# How an antibody Fv meets a cupin domain

The starting design is an antibody Fv that sits against strands and loops of its target, a cupin type-2 domain-containing protein from Eubacteriales.

Target: MEIVNFLRQPAQIESVHGGEGLCRNCRVLGPESFDTPVRFLYYTVLPSGASFGEHTHGDDNEVYLVLEGSGLYSMNGEAASVEAGDVLINKPFAFHFLKNTGDSEMRVLVFEVYNR

Starting design: VH: QVQLPESGPRLVKPSETLSLTCSVSGESINSINKYWTWIRQHPGKGLEWIGNIISIGFANYSPSLKTRLTISIDTSKNQFYLRLNSATAADTAVYYCARLGLVRLSDDHEGLAMDVWGQGTTVTVSS VL: DIVMTQSPLSLPVTPGEPASISCRSSQSLEVSPGYAMVDWYLQKPGQSPQLLIYLLSNRFSGVPDRFSGSGSGTYFTLKISRVEAEDVGVYYCMQALEAPLTFGQGTKVEIK

Numbering is sequential along each chain, not by an antibody scheme. Every structure and every change in binding here is computed, not measured.

CDR-H1 lies against target N76 and G77, and CDR-H2 covers target L72, A79 and F97. CDR-H3, CDR-L1 and CDR-L2 surround target F93, while CDR-L3 pairs its backbone with that of target E54 and T56.

## Round 1

What happens with VH I54M and F58Y, both in CDR-H2?

Prediction: The pair ranks far worse than the start. VH I54 had rested on target G77, and VH F58 on target L72 and F97. The variant has no reliable pose, so contacts cannot explain the drop. The start remains the working design.

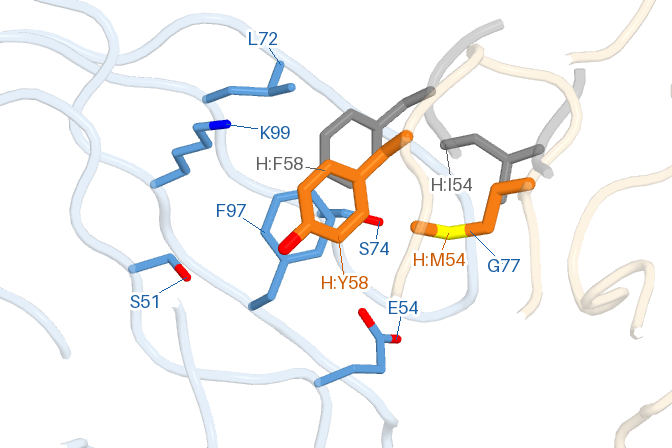
VH I54M and F58Y near target L72, G77 and F97, with old side chains gray, new ones orange and target residues blue. In every panel, a dashed line is a polar contact in that particular model; the text goes by what most predictions agree on, which may be fewer bonds.

## Round 2

How do VL S32T and Y35D fare in CDR-L1?

Prediction: The calculation strongly disfavors them, and they are dropped. VL S32 had hydrogen-bonded to the target D59 backbone, and VL Y35 had leaned on target F93. No dependable pose emerges, though aspartate is plausibly a poor partner for that hydrophobic ring.

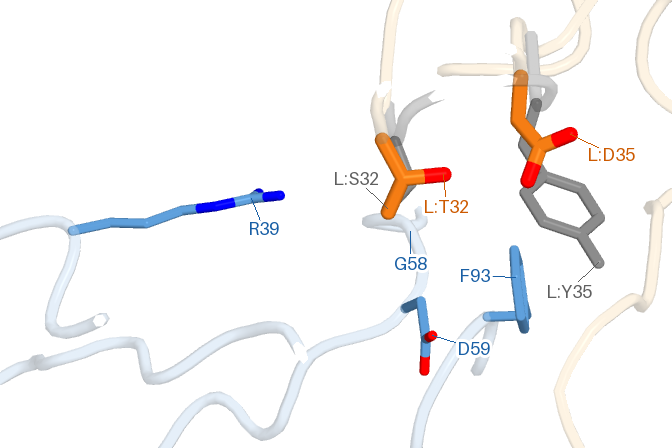
VL S32T and Y35D beside target D59 and F93.

## Round 3

What about VL V31I in CDR-L1 with VL A99V in CDR-L3?

Prediction: They are expected to diminish binding sharply and are set aside. Originally VL V31 touches target H57, G58 and F93, and VL A99 pairs backbones with target E54. Extra bulk may crowd these sites, but the variant's placement is uncertain.

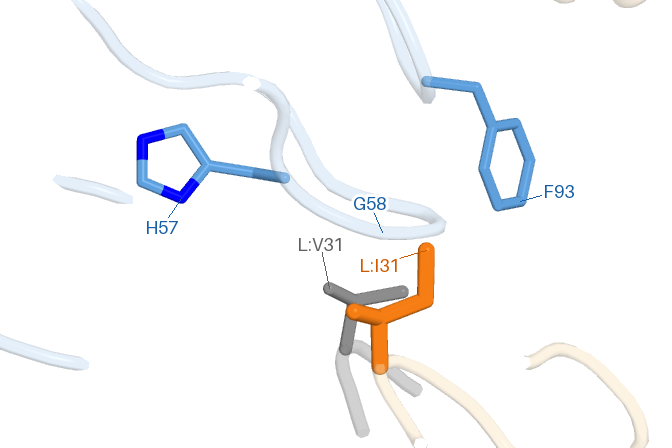
VL V31I with target H57, G58 and F93.

## Round 4

What follows from two charge reversals, VH E110K in CDR-H3 and VL E98R in CDR-L3?

Prediction: The design ranks far worse, so both glutamates stay. VH E110 only grazes target P92 and F93, whereas VL E98 lies against target H55. With no trustworthy new pose, the cause remains open.

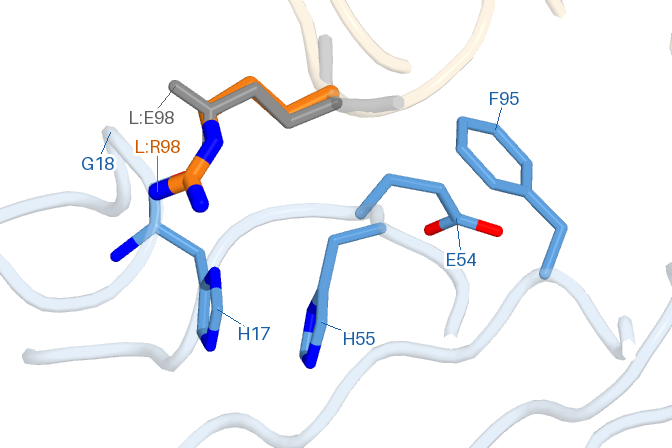
VL E98R, overlaid on the earlier design's pose, near target H17, E54 and H55.

## Round 5

Where do VH H109K in CDR-H3 and VL L97S in CDR-L3 lead?

Prediction: The ranking is about level, and the working design stands. At VH 109, a hydrogen bond to target D59 becomes a salt bridge, while packing against target P92 goes. VH N33 also loses a hydrogen bond to target N76. VL S97 keeps the backbone bond to target T56, which needs no particular side chain.

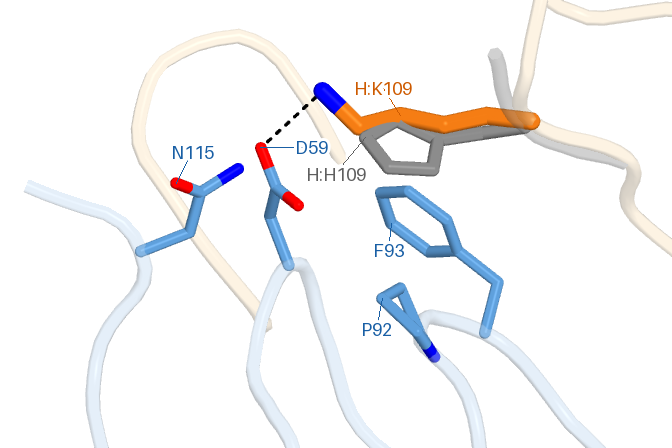
VH H109K among target D59, P92 and F93.

## Round 6

How does the design take VH I32L in CDR-H1, VL Y35M in CDR-L1 and VL E98Q in CDR-L3?

Prediction: The trio is heavily disfavored by the calculation and is discarded. The original residues, in that order, brush target E78, contact target F93 and contact target H55. The variant cannot be placed reliably, and no single swap can be blamed.

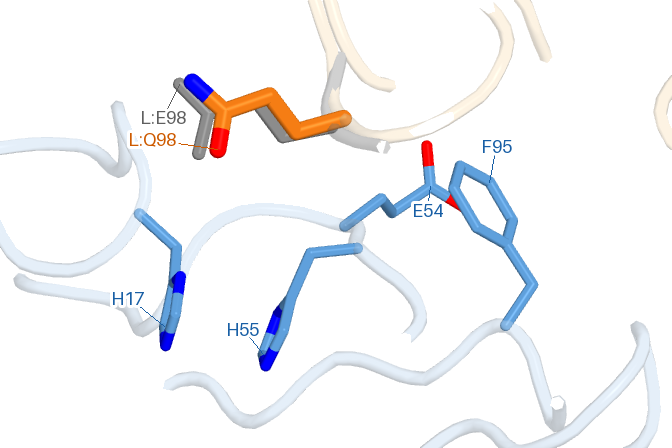
VL E98Q near target H17, E54 and H55.

## Round 7

What do VH Y35R in CDR-H1 and VL S32Y in CDR-L1 do?

Prediction: Modelled binding falls steeply, and neither is kept. VH Y35 had fitted among target E54, N76, G77 and F95, hydrogen-bonding to E54 and the G77 backbone. VL S32 had bonded to the target D59 backbone. Both sites may depend on side-chain shape, but there is no credible new pose to check.

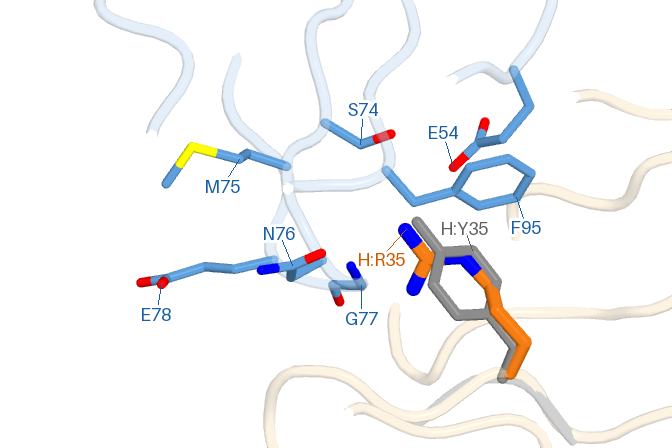
VH Y35R, overlaid on the earlier design's pose, among target E54, N76, G77 and F95.

## Round 8

What if VH F58Y in CDR-H2 comes with VL A99S in CDR-L3?

Prediction: This pair ranks better and becomes the working design. VH Y58 keeps the ring's contacts with target L72 and F97 and also reaches target K99. VL S99 preserves the backbone bond to target E54. Each swap adds a hydroxyl with little change in shape, which may suit these partly polar sites.

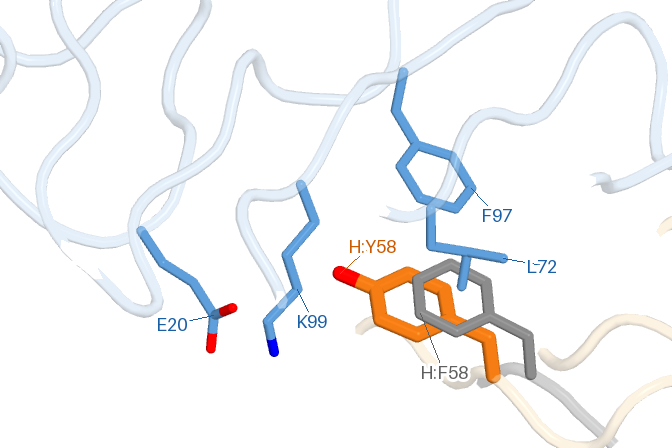
VH F58Y beside target L72, F97 and K99.

## Round 9

Which way do VH N60Y in CDR-H2 and VL L101T in CDR-L3 move things?

Prediction: They diminish computed binding and are left behind. VH 60 skims target E54 before and after. VL L101 had touched target F95, but the shorter threonine has no lasting target contact, so lost hydrophobic packing may contribute.

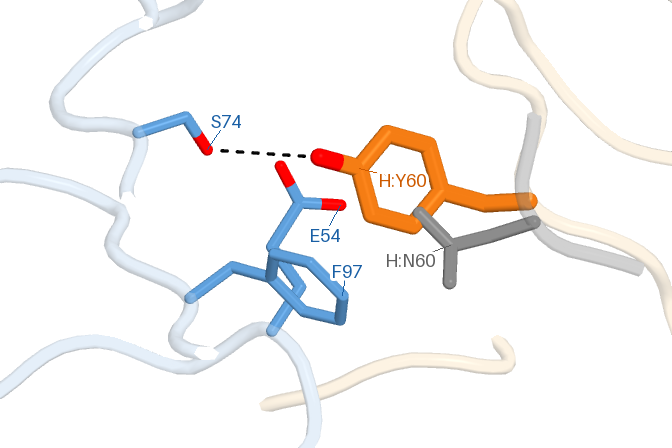
VH N60Y near target E54, S74 and F97.

## Round 10

How about VH Y58F in CDR-H2, VL V31L in CDR-L1 and VL A96F in CDR-L3?

Prediction: The calculation disfavors the set, leaving the working design unchanged. VH F58 retains target L72, F97 and K99, so that last contact does not require the hydroxyl. VL L31 adds target F93, and VL F96 presses on target F95, which alanine only grazed. These contacts do not explain the decline.

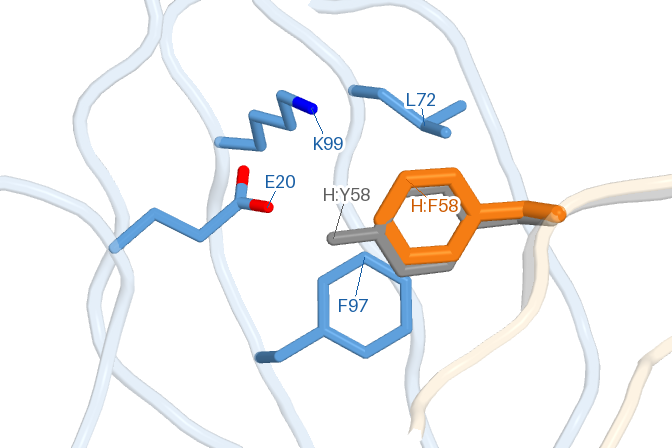
VH Y58F with target L72, F97 and K99.

## Round 11

What comes of VH G111I in CDR-H3 and VL A96K in CDR-L3?

Prediction: They are predicted to boost binding, and both carry forward. VH I111 meets target F93, where glycine had no stable contact. VL 96 still only brushes target T56 and F95. Added hydrophobic cover is a plausible cause, though neither swap is tested alone.

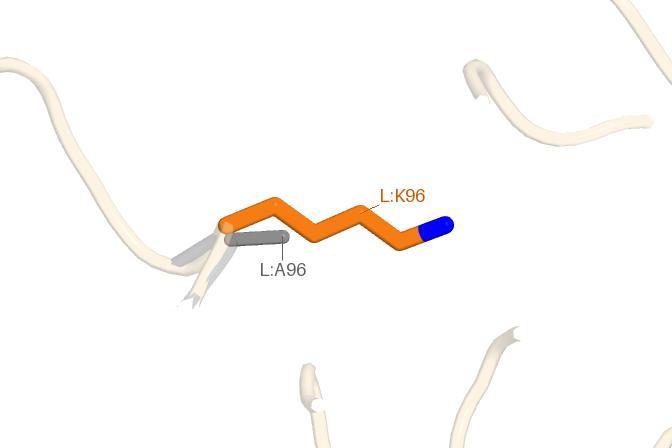
VL A96K, with no target residue close enough to be drawn.

## Round 12

Do VH L112M in CDR-H3 and VL L97Q in CDR-L3 shift the ranking?

Prediction: It stays much the same, and neither is adopted. Methionine, also hydrophobic, touches target N76 and F95 as leucine did. VL Q97 gives up packing against target T56 but holds the backbone bond.

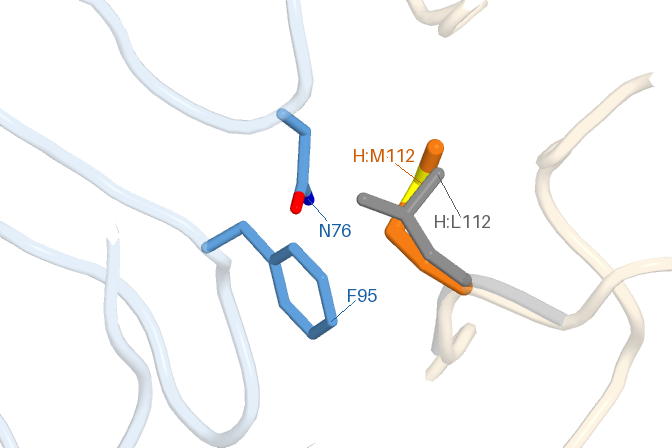
VH L112M beside target N76 and F95.

## Round 13

What is the effect of VH I32P in CDR-H1 and VH N60T in CDR-H2?

Prediction: The calculation favors them, and they join the working design. VH P32 maintains contact with target E78. VH T60 keeps asparagine's hydrogen bond to target E54 and adds packing there, perhaps through its branched shape. Elsewhere, VH I54 gains target F97 and VL S99 gains a hydrogen bond to target E54, while VH Y35 loses its hydrogen bonds and its contact with target N76.

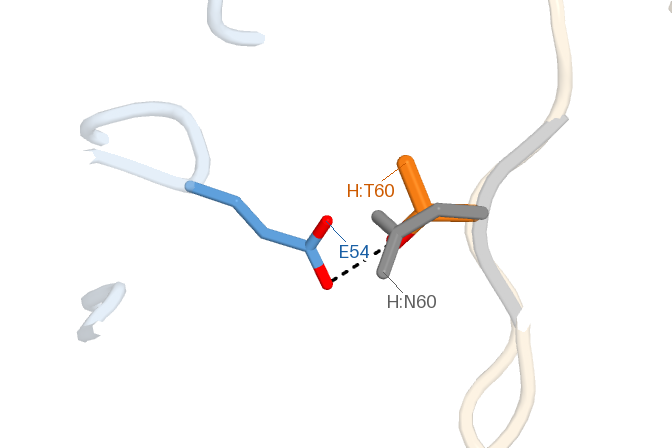
VH N60T next to target E54.

## Round 14

How do VH L112H in CDR-H3 and VL L97Y in CDR-L3 compare?

Prediction: They rank worse and are not retained. VH H112 hydrogen-bonds to target N76 but loses leucine's contact with target F95, possibly a poor trade. VL Y97 keeps the backbone bond to target T56. VH Y35 regains its earlier contacts, but CDR-H2 loses some with target E54, F97 and K99.

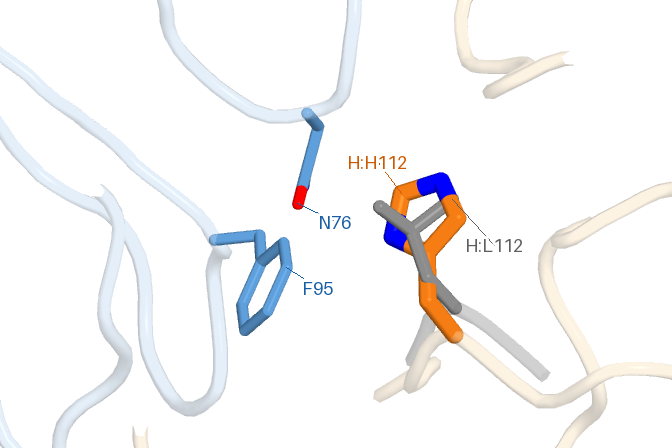
VH L112H with target N76 and F95.

## Round 15

What about VH N52H in CDR-H2, plus VH L105F and I111F in CDR-H3?

Prediction: Together they boost modelled binding and give the next working design. VH N52 scarcely reached target E54, whereas histidine hydrogen-bonds to it and lies against both it and target F95. VH F105 stays on target F93, while VH F111 largely lets go of it. VL K96 gains a backbone hydrogen bond with target T56 and contact with target F95. Histidine's polar ring may suit its mixed site, but its share is not isolated.

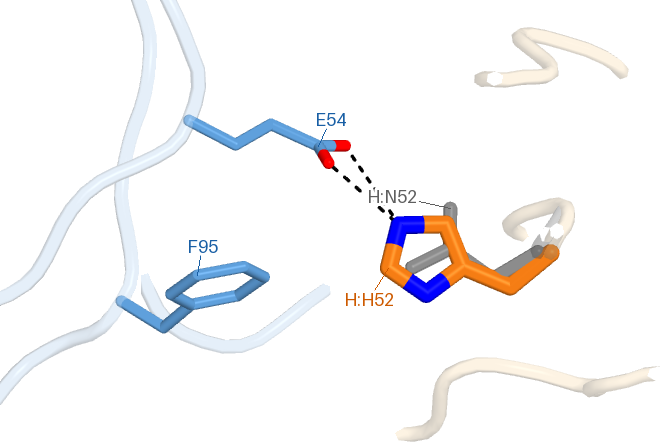
VH N52H beside target E54 and F95.

## Round 16

Where do VH Y35P in CDR-H1 and VH Y58S in CDR-H2 take the design?

Prediction: It ranks worse, so both tyrosines stay. VH P35 keeps target G77 but loses target F95. VH S58 loses target K99 and hardly reaches target L72 or F97. VH N33 drops a hydrogen bond to target N76 while gaining contact with target E78. Removing the rings probably costs useful packing.

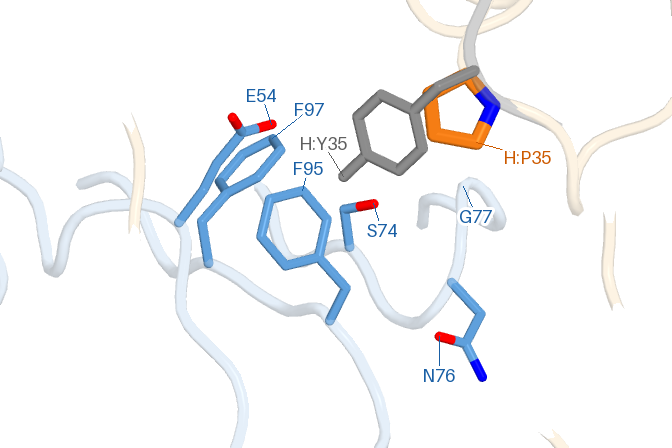
VH Y35P near target E54, G77 and F95.

## Round 17

What happens with VH T60G in CDR-H2 and VL Y35R in CDR-L1?

Prediction: The pair is disfavored by the calculation and is dropped. Lacking a side chain, VH G60 loses both hydrogen bond and packing with target E54, a likely cost. VL R35 still touches target F93, and VH P32 gains contact with target E78.

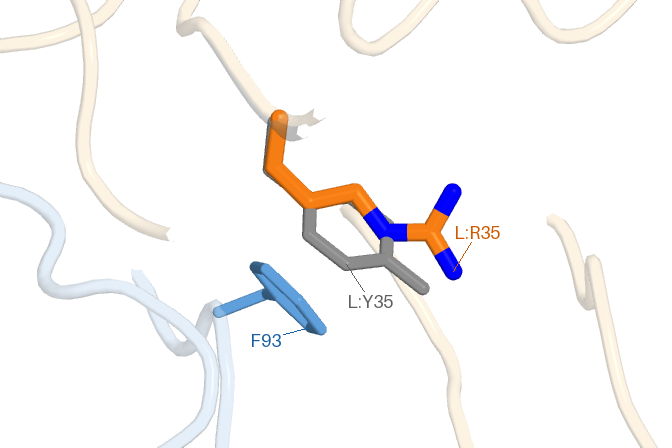
VL Y35R next to target F93.

## What this target wants

The best design comes from round 15 and ranks far better than the start, with a confidently predicted interface. It carries VH I32P, N52H, F58Y, N60T, L105F and G111F, with VL A96K and A99S.

Final design: VH: QVQLPESGPRLVKPSETLSLTCSVSGESINSPNKYWTWIRQHPGKGLEWIGHIISIGYATYSPSLKTRLTISIDTSKNQFYLRLNSATAADTAVYYCARLGLVRFSDDHEFLAMDVWGQGTTVTVSS VL: DIVMTQSPLSLPVTPGEPASISCRSSQSLEVSPGYAMVDWYLQKPGQSPQLLIYLLSNRFSGVPDRFSGSGSGTYFTLKISRVEAEDVGVYYCMQKLESPLTFGQGTKVEIK

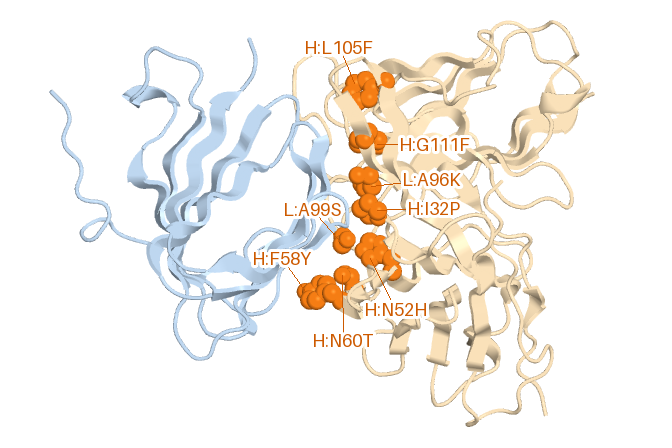
The final complex, with the target pale blue, the binder pale orange and side chains that differ from the start as orange spheres.

Because swaps come in groups, preferences at single positions are inferences. Around target E54, the predictions favor hydrogen-bonding side chains: histidine at VH 52, threonine at VH 60 and serine at VL 99. They favor hydrophobic or aromatic cover for the target's phenylalanines: VH F105 and VL Y35 on F93, VH Y35 and L112 on F95, and VH I54 and Y58 on F97. VL 97 works through its backbone and tolerates serine or glutamine.

The predictions argue against removing the interface tyrosines, replacing VL E98, enlarging VL V31 or S32, or giving up packing on target F95.